# Nanobody variants against an Oxalobacteraceae short chain dehydrogenase

An arginine stood out on a helix of the target, a short chain dehydrogenase family protein from Oxalobacteraceae, with a glutamate one turn before it and an isoleucine and a histidine one turn after.

Target sequence: MPKTFLSIGCGPGIGLATALRFAKEGYNIILSSRKLESLRKLAEVLGQGGAHVTLMQADASKPAQILELVGRAAIHGELVLHYNAGVLHYDPLGGLQAMPIDQQSSGELSSDLQINLSSALVAIKTALPAMRQQGGGTILLTGGGLALHPSADFLTLSIGKAGLRTAAQALFQPLKKDNIHIGTVTVCQVVDTASDAPRQIAELFWDLHAQARNDWTWEHTFG

Starting nanobody: EVQLLESGGGLVQPGGSLRLSCAASGRTLSDFFMAWFRQAPGKERELVSEISPSGKIYYADSVKGRFTISRDNSKNTLYLQMNSLKPEDTAVYYCNAAYVTESVARRYWGQGTLVTVSS

Folding the sequences together gives this model.
């Protein structure tokens, strides 16, 4: 079966850069986000490098769609799974908008946490049987400095990043027994998509994947 | 346990059509991810088309617009309608069924049916 890299919540920064890094190694690429239109420009960039790219729509606020996405990706080949979805809010001027807890509805809080955390756990859980049957796999989580220095202005994202870091740490040894490598890159700075940072972060994700089993680690820090 | 049996392969002229069938026994296919793969001589097996339990469909670029995947749950059968066939479509075509949940992943393969597109 061909090697397949699945990007859940792929955007033009870390997501695209990581997909490009795996494509360089001959991986078939599956890009996923809520809106297929947002993925078309990213697919063009990957295609110019000769990569085989498939687009799959899935809304990370809907856990059943994440289950089906991972199940479909497993049909395409042996998986490397990258969970890169996260919720950021922007003001009309394009700046990051603070979302104090008293300004978010209960439904919005639930939906944000579903995207930032719960659906990552669904993706992990769904991938495990397929990865065990294939003799192993790699699970990569886009972390963030908010796991280490949480913010009341970005509370649901802070909780999500802390939860993803917890998942990588807690699952590392049990999954290693099944030859499944889970790891995270804890990104401790704001990432400008026009800078070299997305490429450097992508190299850290590749390094996690490419580590020899005796040297596996569960966390790299960027910044 | 699932058993898959393909049929409908054969010799056809360029521009012709064939319909492949994959009959399943042992379990209903409605919860399965179903797919057609093909393998030409000297090449690796490649994914042609897949259909998910919810009906989401993928086609490889080389067959998009010419091939149609479908399933009939009442007959427990997967189909591949192949139109405008080209010599490069010559391959053994395999049916694949995958049962994937949060707890289980299992794959089943048919034995294949040969499609030859030749003058």
């Amino acid at each position: 079966m061909p090697k397949t890299f699945l990007s859940i919540g792929c955007g033009p920064g870390i997501g695209l850069a990581t997909a490009l890094r795996f494509a360089k190694e001959g991986y078939n690429i599956i890009l996923s986000s809520r809106k297929l239109e947002s993925l078309r420009k990213l697919a063009e960039v990957l295609g110019q490098g000769g990569a085989h790219v498939t687009l799959m729509q899935a809304d990370a606020s809907k856990p059943a769609q994440i289950l089906e996405l991972v199940g479909r990706a497993a049909i395409h080949g042996e998986l490397v799974l990258h969970y890169n979805a996260g919720v950021l809010h922007y003001d009309p001027l394009g700046g990051l908008q603070a979302m104090p807890i008293d300004q978010q509805s209960s439904g919005e809080l639930s939906s944000d946490l579903q995207i930032n955390l719960s659906s990552a756990l669904v993706a992990i859980k769904t991938a495990l049987p397929a990865m065990r049957q294939q003799g192993g796999g790699t699970i990569l989580l886009t972390g963030g400095g908010l796991a280490l220095h949480p913010s009341a202005d970005f509370l649901t994202l802070s909780i999500g990043k802390a939860g993803l870091r917890t998942a990588a740490q807690a699952l590392f040894q049990p999954l290693k027994k099944d030859n499944i490598h889970i790891g995270t890159v804890t990104v401790c700075q704001v990432v400008d998509t026009a800078s070299d940072a997305p490429r450097q972060i992508a190299e850290l994700f590749w390094d996690l994947h490419a580590q020899a089993r005796n040297d596996w680690t569960w966390e790299h820090t960027f910044g | 346990e699932v058993q898959l049996l393909e049929s409908g392969g054969g010799l056809v002229q360029p521009g012709g059509s064939l319909r492949l069938s994959c009959a399943a026994s042992g379990r209903t296919l409605s919860d399965f991810f179903m797919a057609w793969f093909r393998q030409a001589p000297g090449k690796e097996r490649e994914l042609v088309s897949e259909i998910s339990p919810s009906g989401k469909i993928y086609y490889a670029d080389s067959v998009k617009g010419r091939f149609t995947i479908s399933r009939d749950n009442s007959k427990n059968t997967l189909y591949l309608q192949m139109n405008s066939l080209k010599p490069e479509d010559t391959a053994v075509y395999y049916c694949n069924a995958a049962y994937v949940t949060e707890s289980v992943a299992r794959r089943y393969w048919g034995q294949g049916t040969l499609v030859t597109v030749s003058s």

That arginine was target R72, and its neighbours were E68, I75 and H76. The site also took in an adjacent strand and a second helix carrying K125, P129 and Q133. All structures and affinity changes here were computed from predicted interfaces, not measured. Residues were numbered sequentially along each chain, and each mutant was compared with the best design up to that point, called the parent sequence.

## 1. E50Q

The CDR2 mutation E50Q was expected to reduce affinity sharply. In the parent sequence, binder E50 lay against target R72, formed a salt bridge with it and hydrogen-bonded to target H76. The mutant could not be placed reliably on the target. Glutamine has nearly the same shape as glutamate, which suggested that the negative charge mattered.

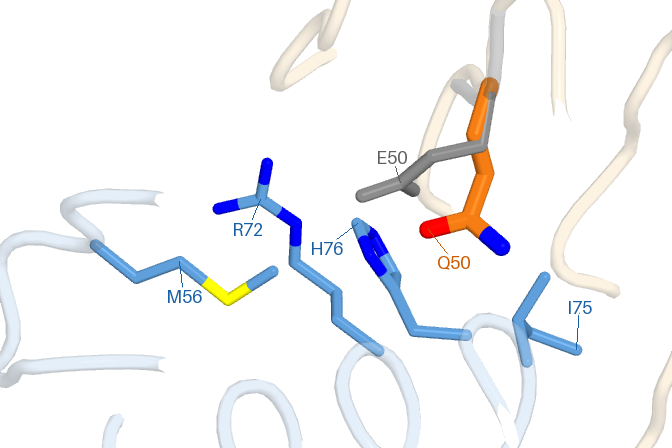
E50Q laid onto the parent's pose, with the old side chain in gray, the new one in orange and target M56, R72, I75 and H76 in blue. In every panel, a dashed line is a polar contact in that particular model; some don't hold up in repeat predictions, and the text doesn't count them.

## 2. E102W

In CDR3, E102W was predicted to reduce affinity greatly. Binder E102 had rested against target L67 and K125. Tryptophan kept L67 and reached target P63 and V122, but left K125. The added hydrophobic contact apparently did not make up for removing an acidic group near a lysine.

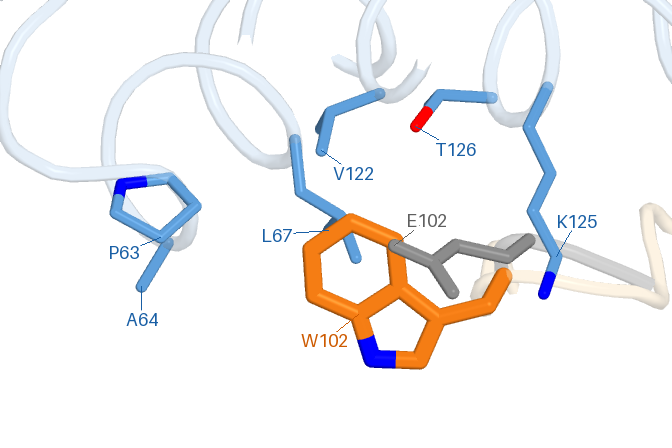
E102W with target P63, A64, L67, V122, K125 and T126.

## 3. S52N

A large reduction in affinity was expected from S52N in CDR2. Binder S52 had sat against target E68 and R72, hydrogen-bonding to E68. With asparagine, no dependable binding geometry emerged, perhaps because the longer amide could not fit where the small hydroxyl had.

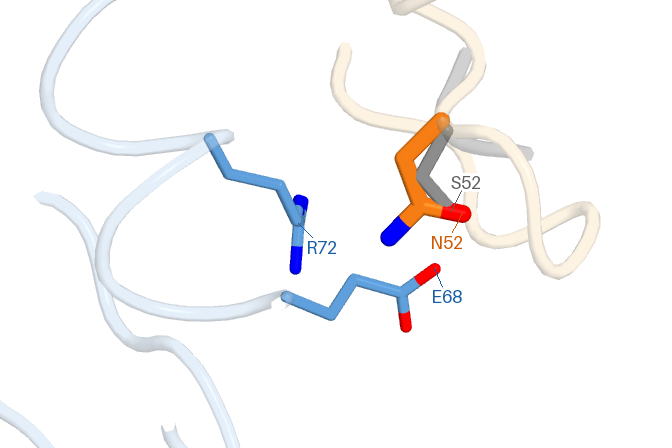
S52N overlaid on the parent's pose, beside target E68 and R72.

## 4. E50L

E50L was expected to reduce affinity severely, and the mutant's placement was uncertain. Leucine could supply neither the salt bridge to target R72 nor the hydrogen bond to target H76. Together with E50Q, this pointed to a need for a carboxylate at binder position 50.

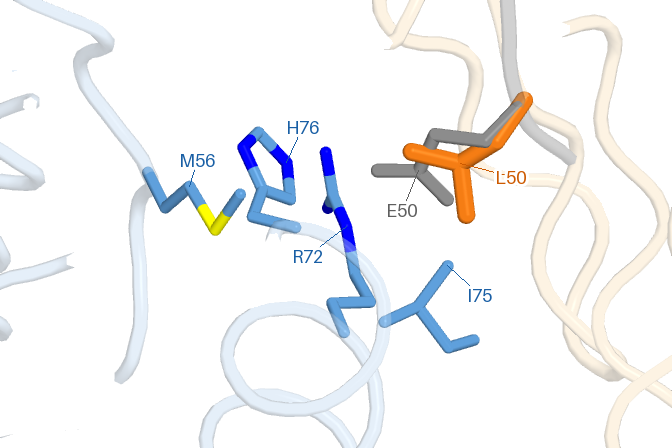
E50L with target M56, R72, I75 and H76.

## 5. S52A

For S52A, the prediction was much reduced affinity. The mutation removed the hydroxyl that had bonded to target E68, and the complex was no longer modelled with confidence. Since both alanine and asparagine fared poorly, this binder position seemed to need a hydrogen-bond donor that was also small.

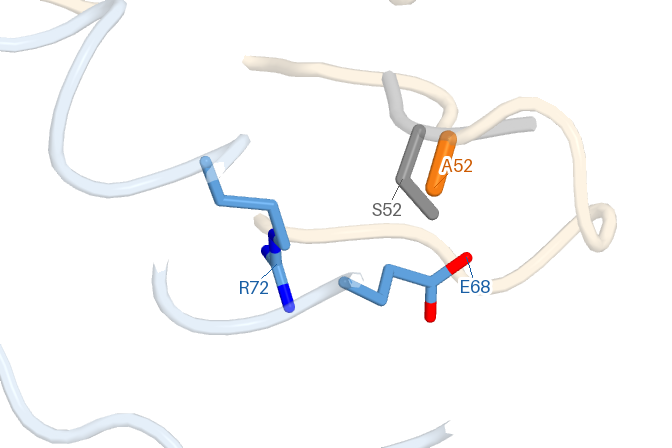
S52A beside target E68 and R72.

## 6. K56D

The CDR2 charge reversal K56D was expected to reduce affinity by a wide margin. Binder K56 had formed a salt bridge with target E68 and a hydrogen bond to the backbone of target Q57. The mutant had no trustworthy pose, but repulsion between aspartate and E68 was a plausible cause.

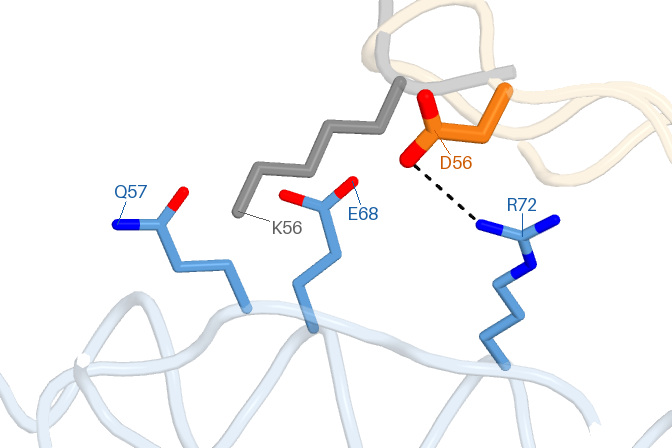
K56D with target Q57, E68 and R72.

## 7. R106E

R106E, a charge reversal in CDR3, was predicted to reduce affinity strongly. Binder R106 had only grazed target Q133, and glutamate did the same. The contacts did not explain the result.

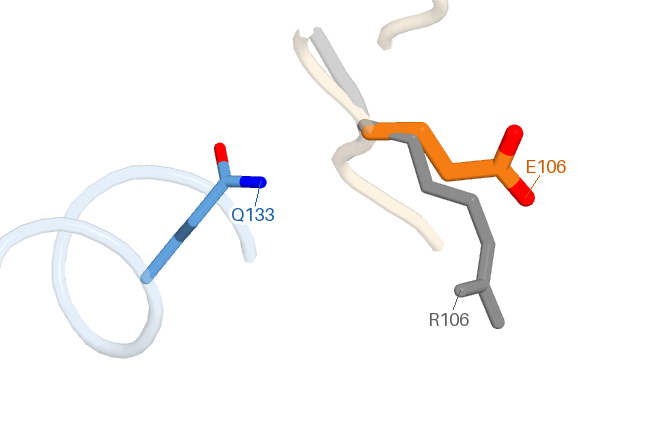
R106E near target Q133.

## 8. A98D

Expected affinity was steeply reduced by A98D in CDR3. Binder A98 had made slight contact with target I75, and the mutant could not be positioned with confidence. A larger, charged side chain beside that hydrophobic residue may have been costly to accommodate. The starting design remained the parent sequence.

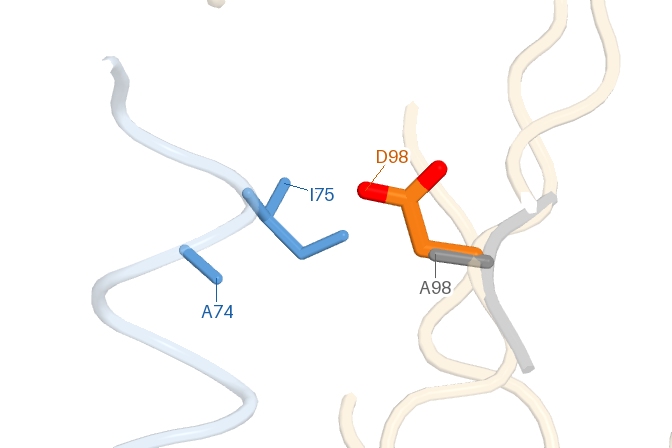
A98D laid onto the parent's pose, next to target A74 and I75.

## 9. F33H

The CDR1 mutation F33H was expected to enhance affinity. Histidine lay against target E68, G71, R72 and I75, just as phenylalanine had, while elsewhere the backbone of binder A105 gained a hydrogen bond to target Q133. The smaller ring may have let the nanobody settle better, although the local contacts offered no explanation. F33H was carried into the parent sequence.

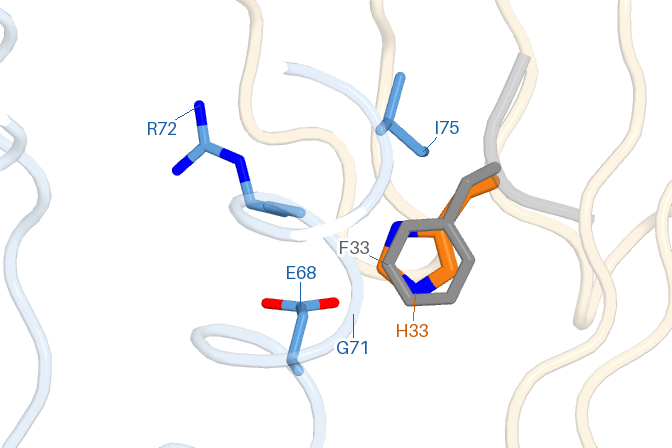
F33H with target E68, G71, R72 and I75.

## 10. R107I

R107I in CDR3 was expected to reduce affinity greatly. In the new parent sequence, binder R107 only brushed target A74, I75 and Q133, yet replacing it left the binding mode uncertain. Such light contacts did not account for so large an effect.

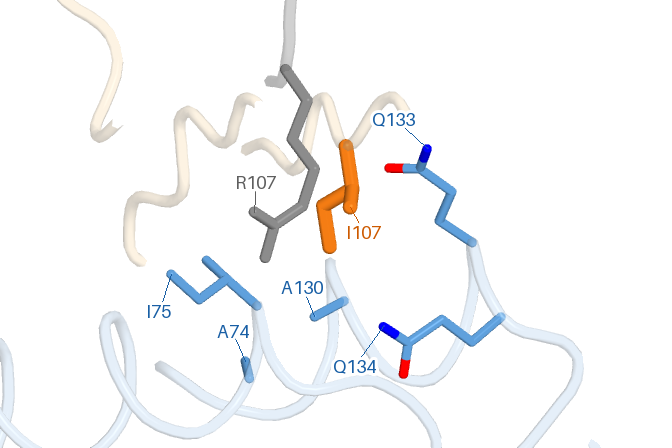
R107I with target A74, I75, A130, Q133 and Q134.

## 11. E102Y

With E102Y, affinity was predicted to be sharply reduced. Binder E102 had still been touching target L67 and K125, whereas the tyrosine mutant yielded no reliable complex. As with tryptophan, either the aromatic bulk or the missing negative charge could have been responsible.

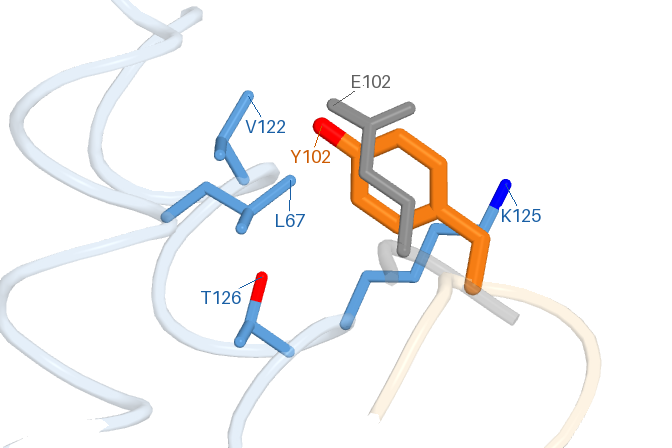
E102Y overlaid on the parent's pose, with target L67, V122, K125 and T126.

## 12. H33I

Enhanced affinity was expected from H33I in CDR1. Isoleucine kept histidine's contacts with target G71, R72 and I75 and gave up the one with E68. The predicted order, isoleucine over histidine over phenylalanine, suggested that a compact side chain fitted the helix around G71 better than a large ring. H33I passed into the parent sequence.

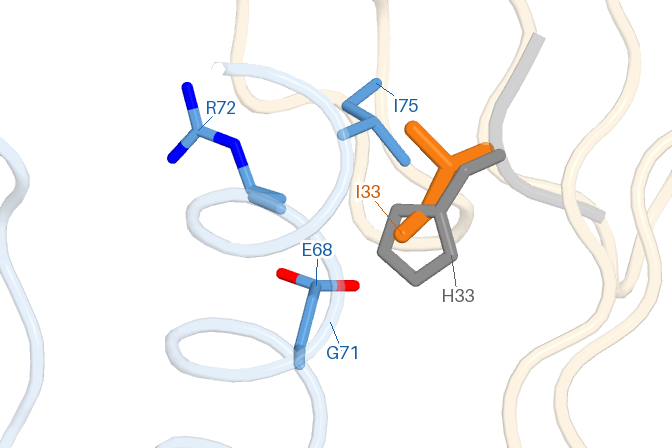
H33I with target E68, G71, R72 and I75.

## 13. E50D

E50D was expected to reduce affinity. Aspartate preserved the salt bridge to target R72 and the hydrogen bond to target H76, but lost glutamate's packing against R72. The predicted penalty was milder than those of E50Q and E50L, though against a different parent sequence. Charge appeared to matter most, with glutamate's extra length improving the fit.

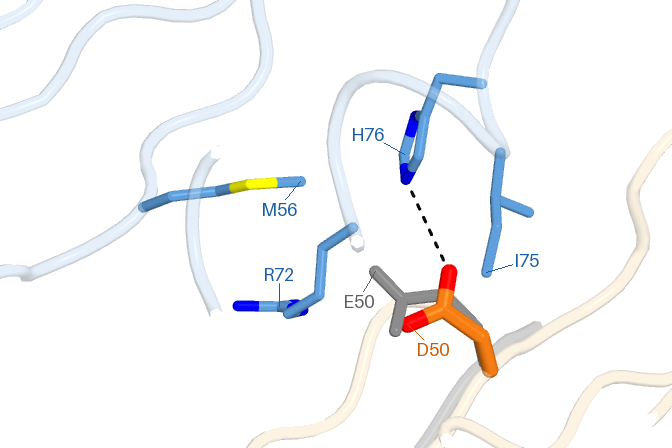
E50D with target M56, R72, I75 and H76.

## 14. Y58T

In CDR2, Y58T was predicted to reduce affinity. Binder Y58 had rested on target T54 and H76. Threonine kept H76, lost T54 and hydrogen-bonded to target R72, while binder K56 regained its bond to the backbone of target Q57. These polar contacts seemingly did not replace the ring's reach across to the strand, and the parent sequence kept Y58.

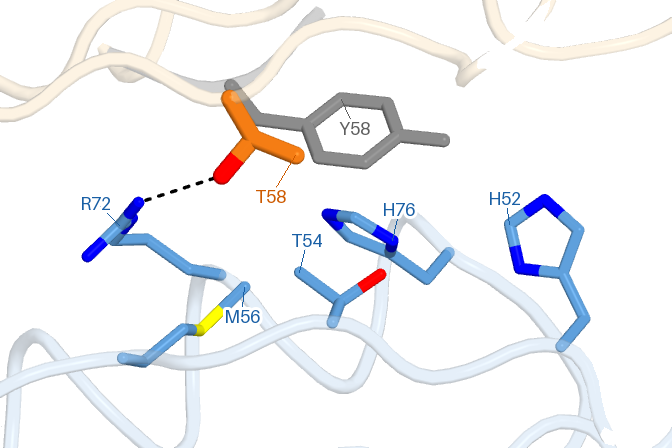
Y58T with target H52, T54, M56, R72 and H76.

## 15. A105F

A105F in CDR3 was expected to enhance affinity. Binder A105 had touched target P129 and bonded through its backbone to target Q133. Phenylalanine kept both interactions and added contacts with target A74, I75 and A130, spanning the two helices. Covering this nonpolar patch probably outweighed the loss of a salt bridge that binder E102 had made with target K125 in the parent sequence. The mutation was kept.

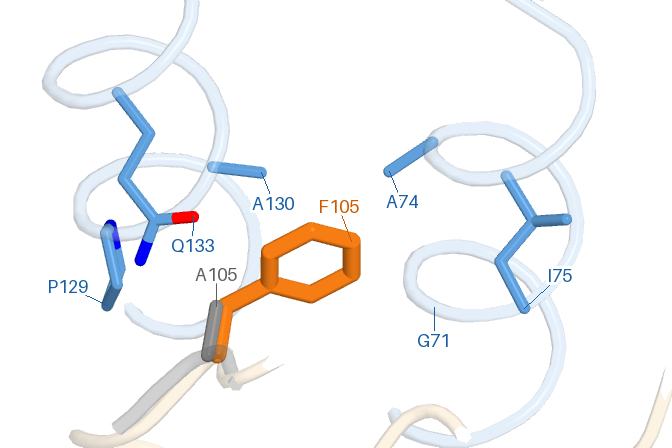
A105F with target G71, A74, I75, P129, A130 and Q133.

## The best design and what the predictions favored

The best design carried F33I and A105F relative to the start. Its interface was modelled with confidence, and its expected affinity was greatly enhanced over that of the starting nanobody.

Final sequence: EVQLLESGGGLVQPGGSLRLSCAASGRTLSDFIMAWFRQAPGKERELVSEISPSGKIYYADSVKGRFTISRDNSKNTLYLQMNSLKPEDTAVYYCNAAYVTESVFRRYWGQGTLVTVSS

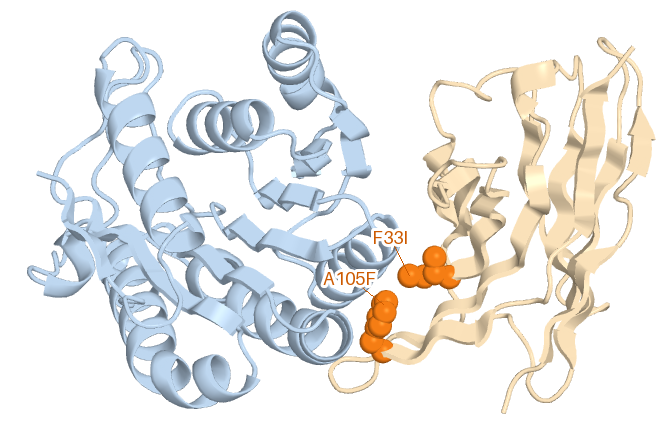
The final complex, with the target in pale blue, the binder in pale orange and the side chains changed by F33I and A105F as orange spheres.

The predictions favored a polar CDR2 matched to the target's charged helix. Binder position 50 needed an acid, preferably glutamate, for target R72 and H76. Position 52 did best with serine bonding to target E68, as did the unvaried binder S54 in the modelled structure, and position 58 favored tyrosine reaching target T54 and H76.

Beside this polar region, the predictions favored hydrophobic side chains around target I75: a compact isoleucine at binder position 33 and a larger phenylalanine at 105, extending toward target P129 and A130. Binder F37, L47 and V100 added packing but were never varied.

The changes to avoid in the binder were neutral residues at 50, asparagine or alanine at 52, threonine at 58, acids at 56 or 98, and aromatics in place of E102. The predictions also favored keeping binder R106 and R107, even though their modest contacts did not show why.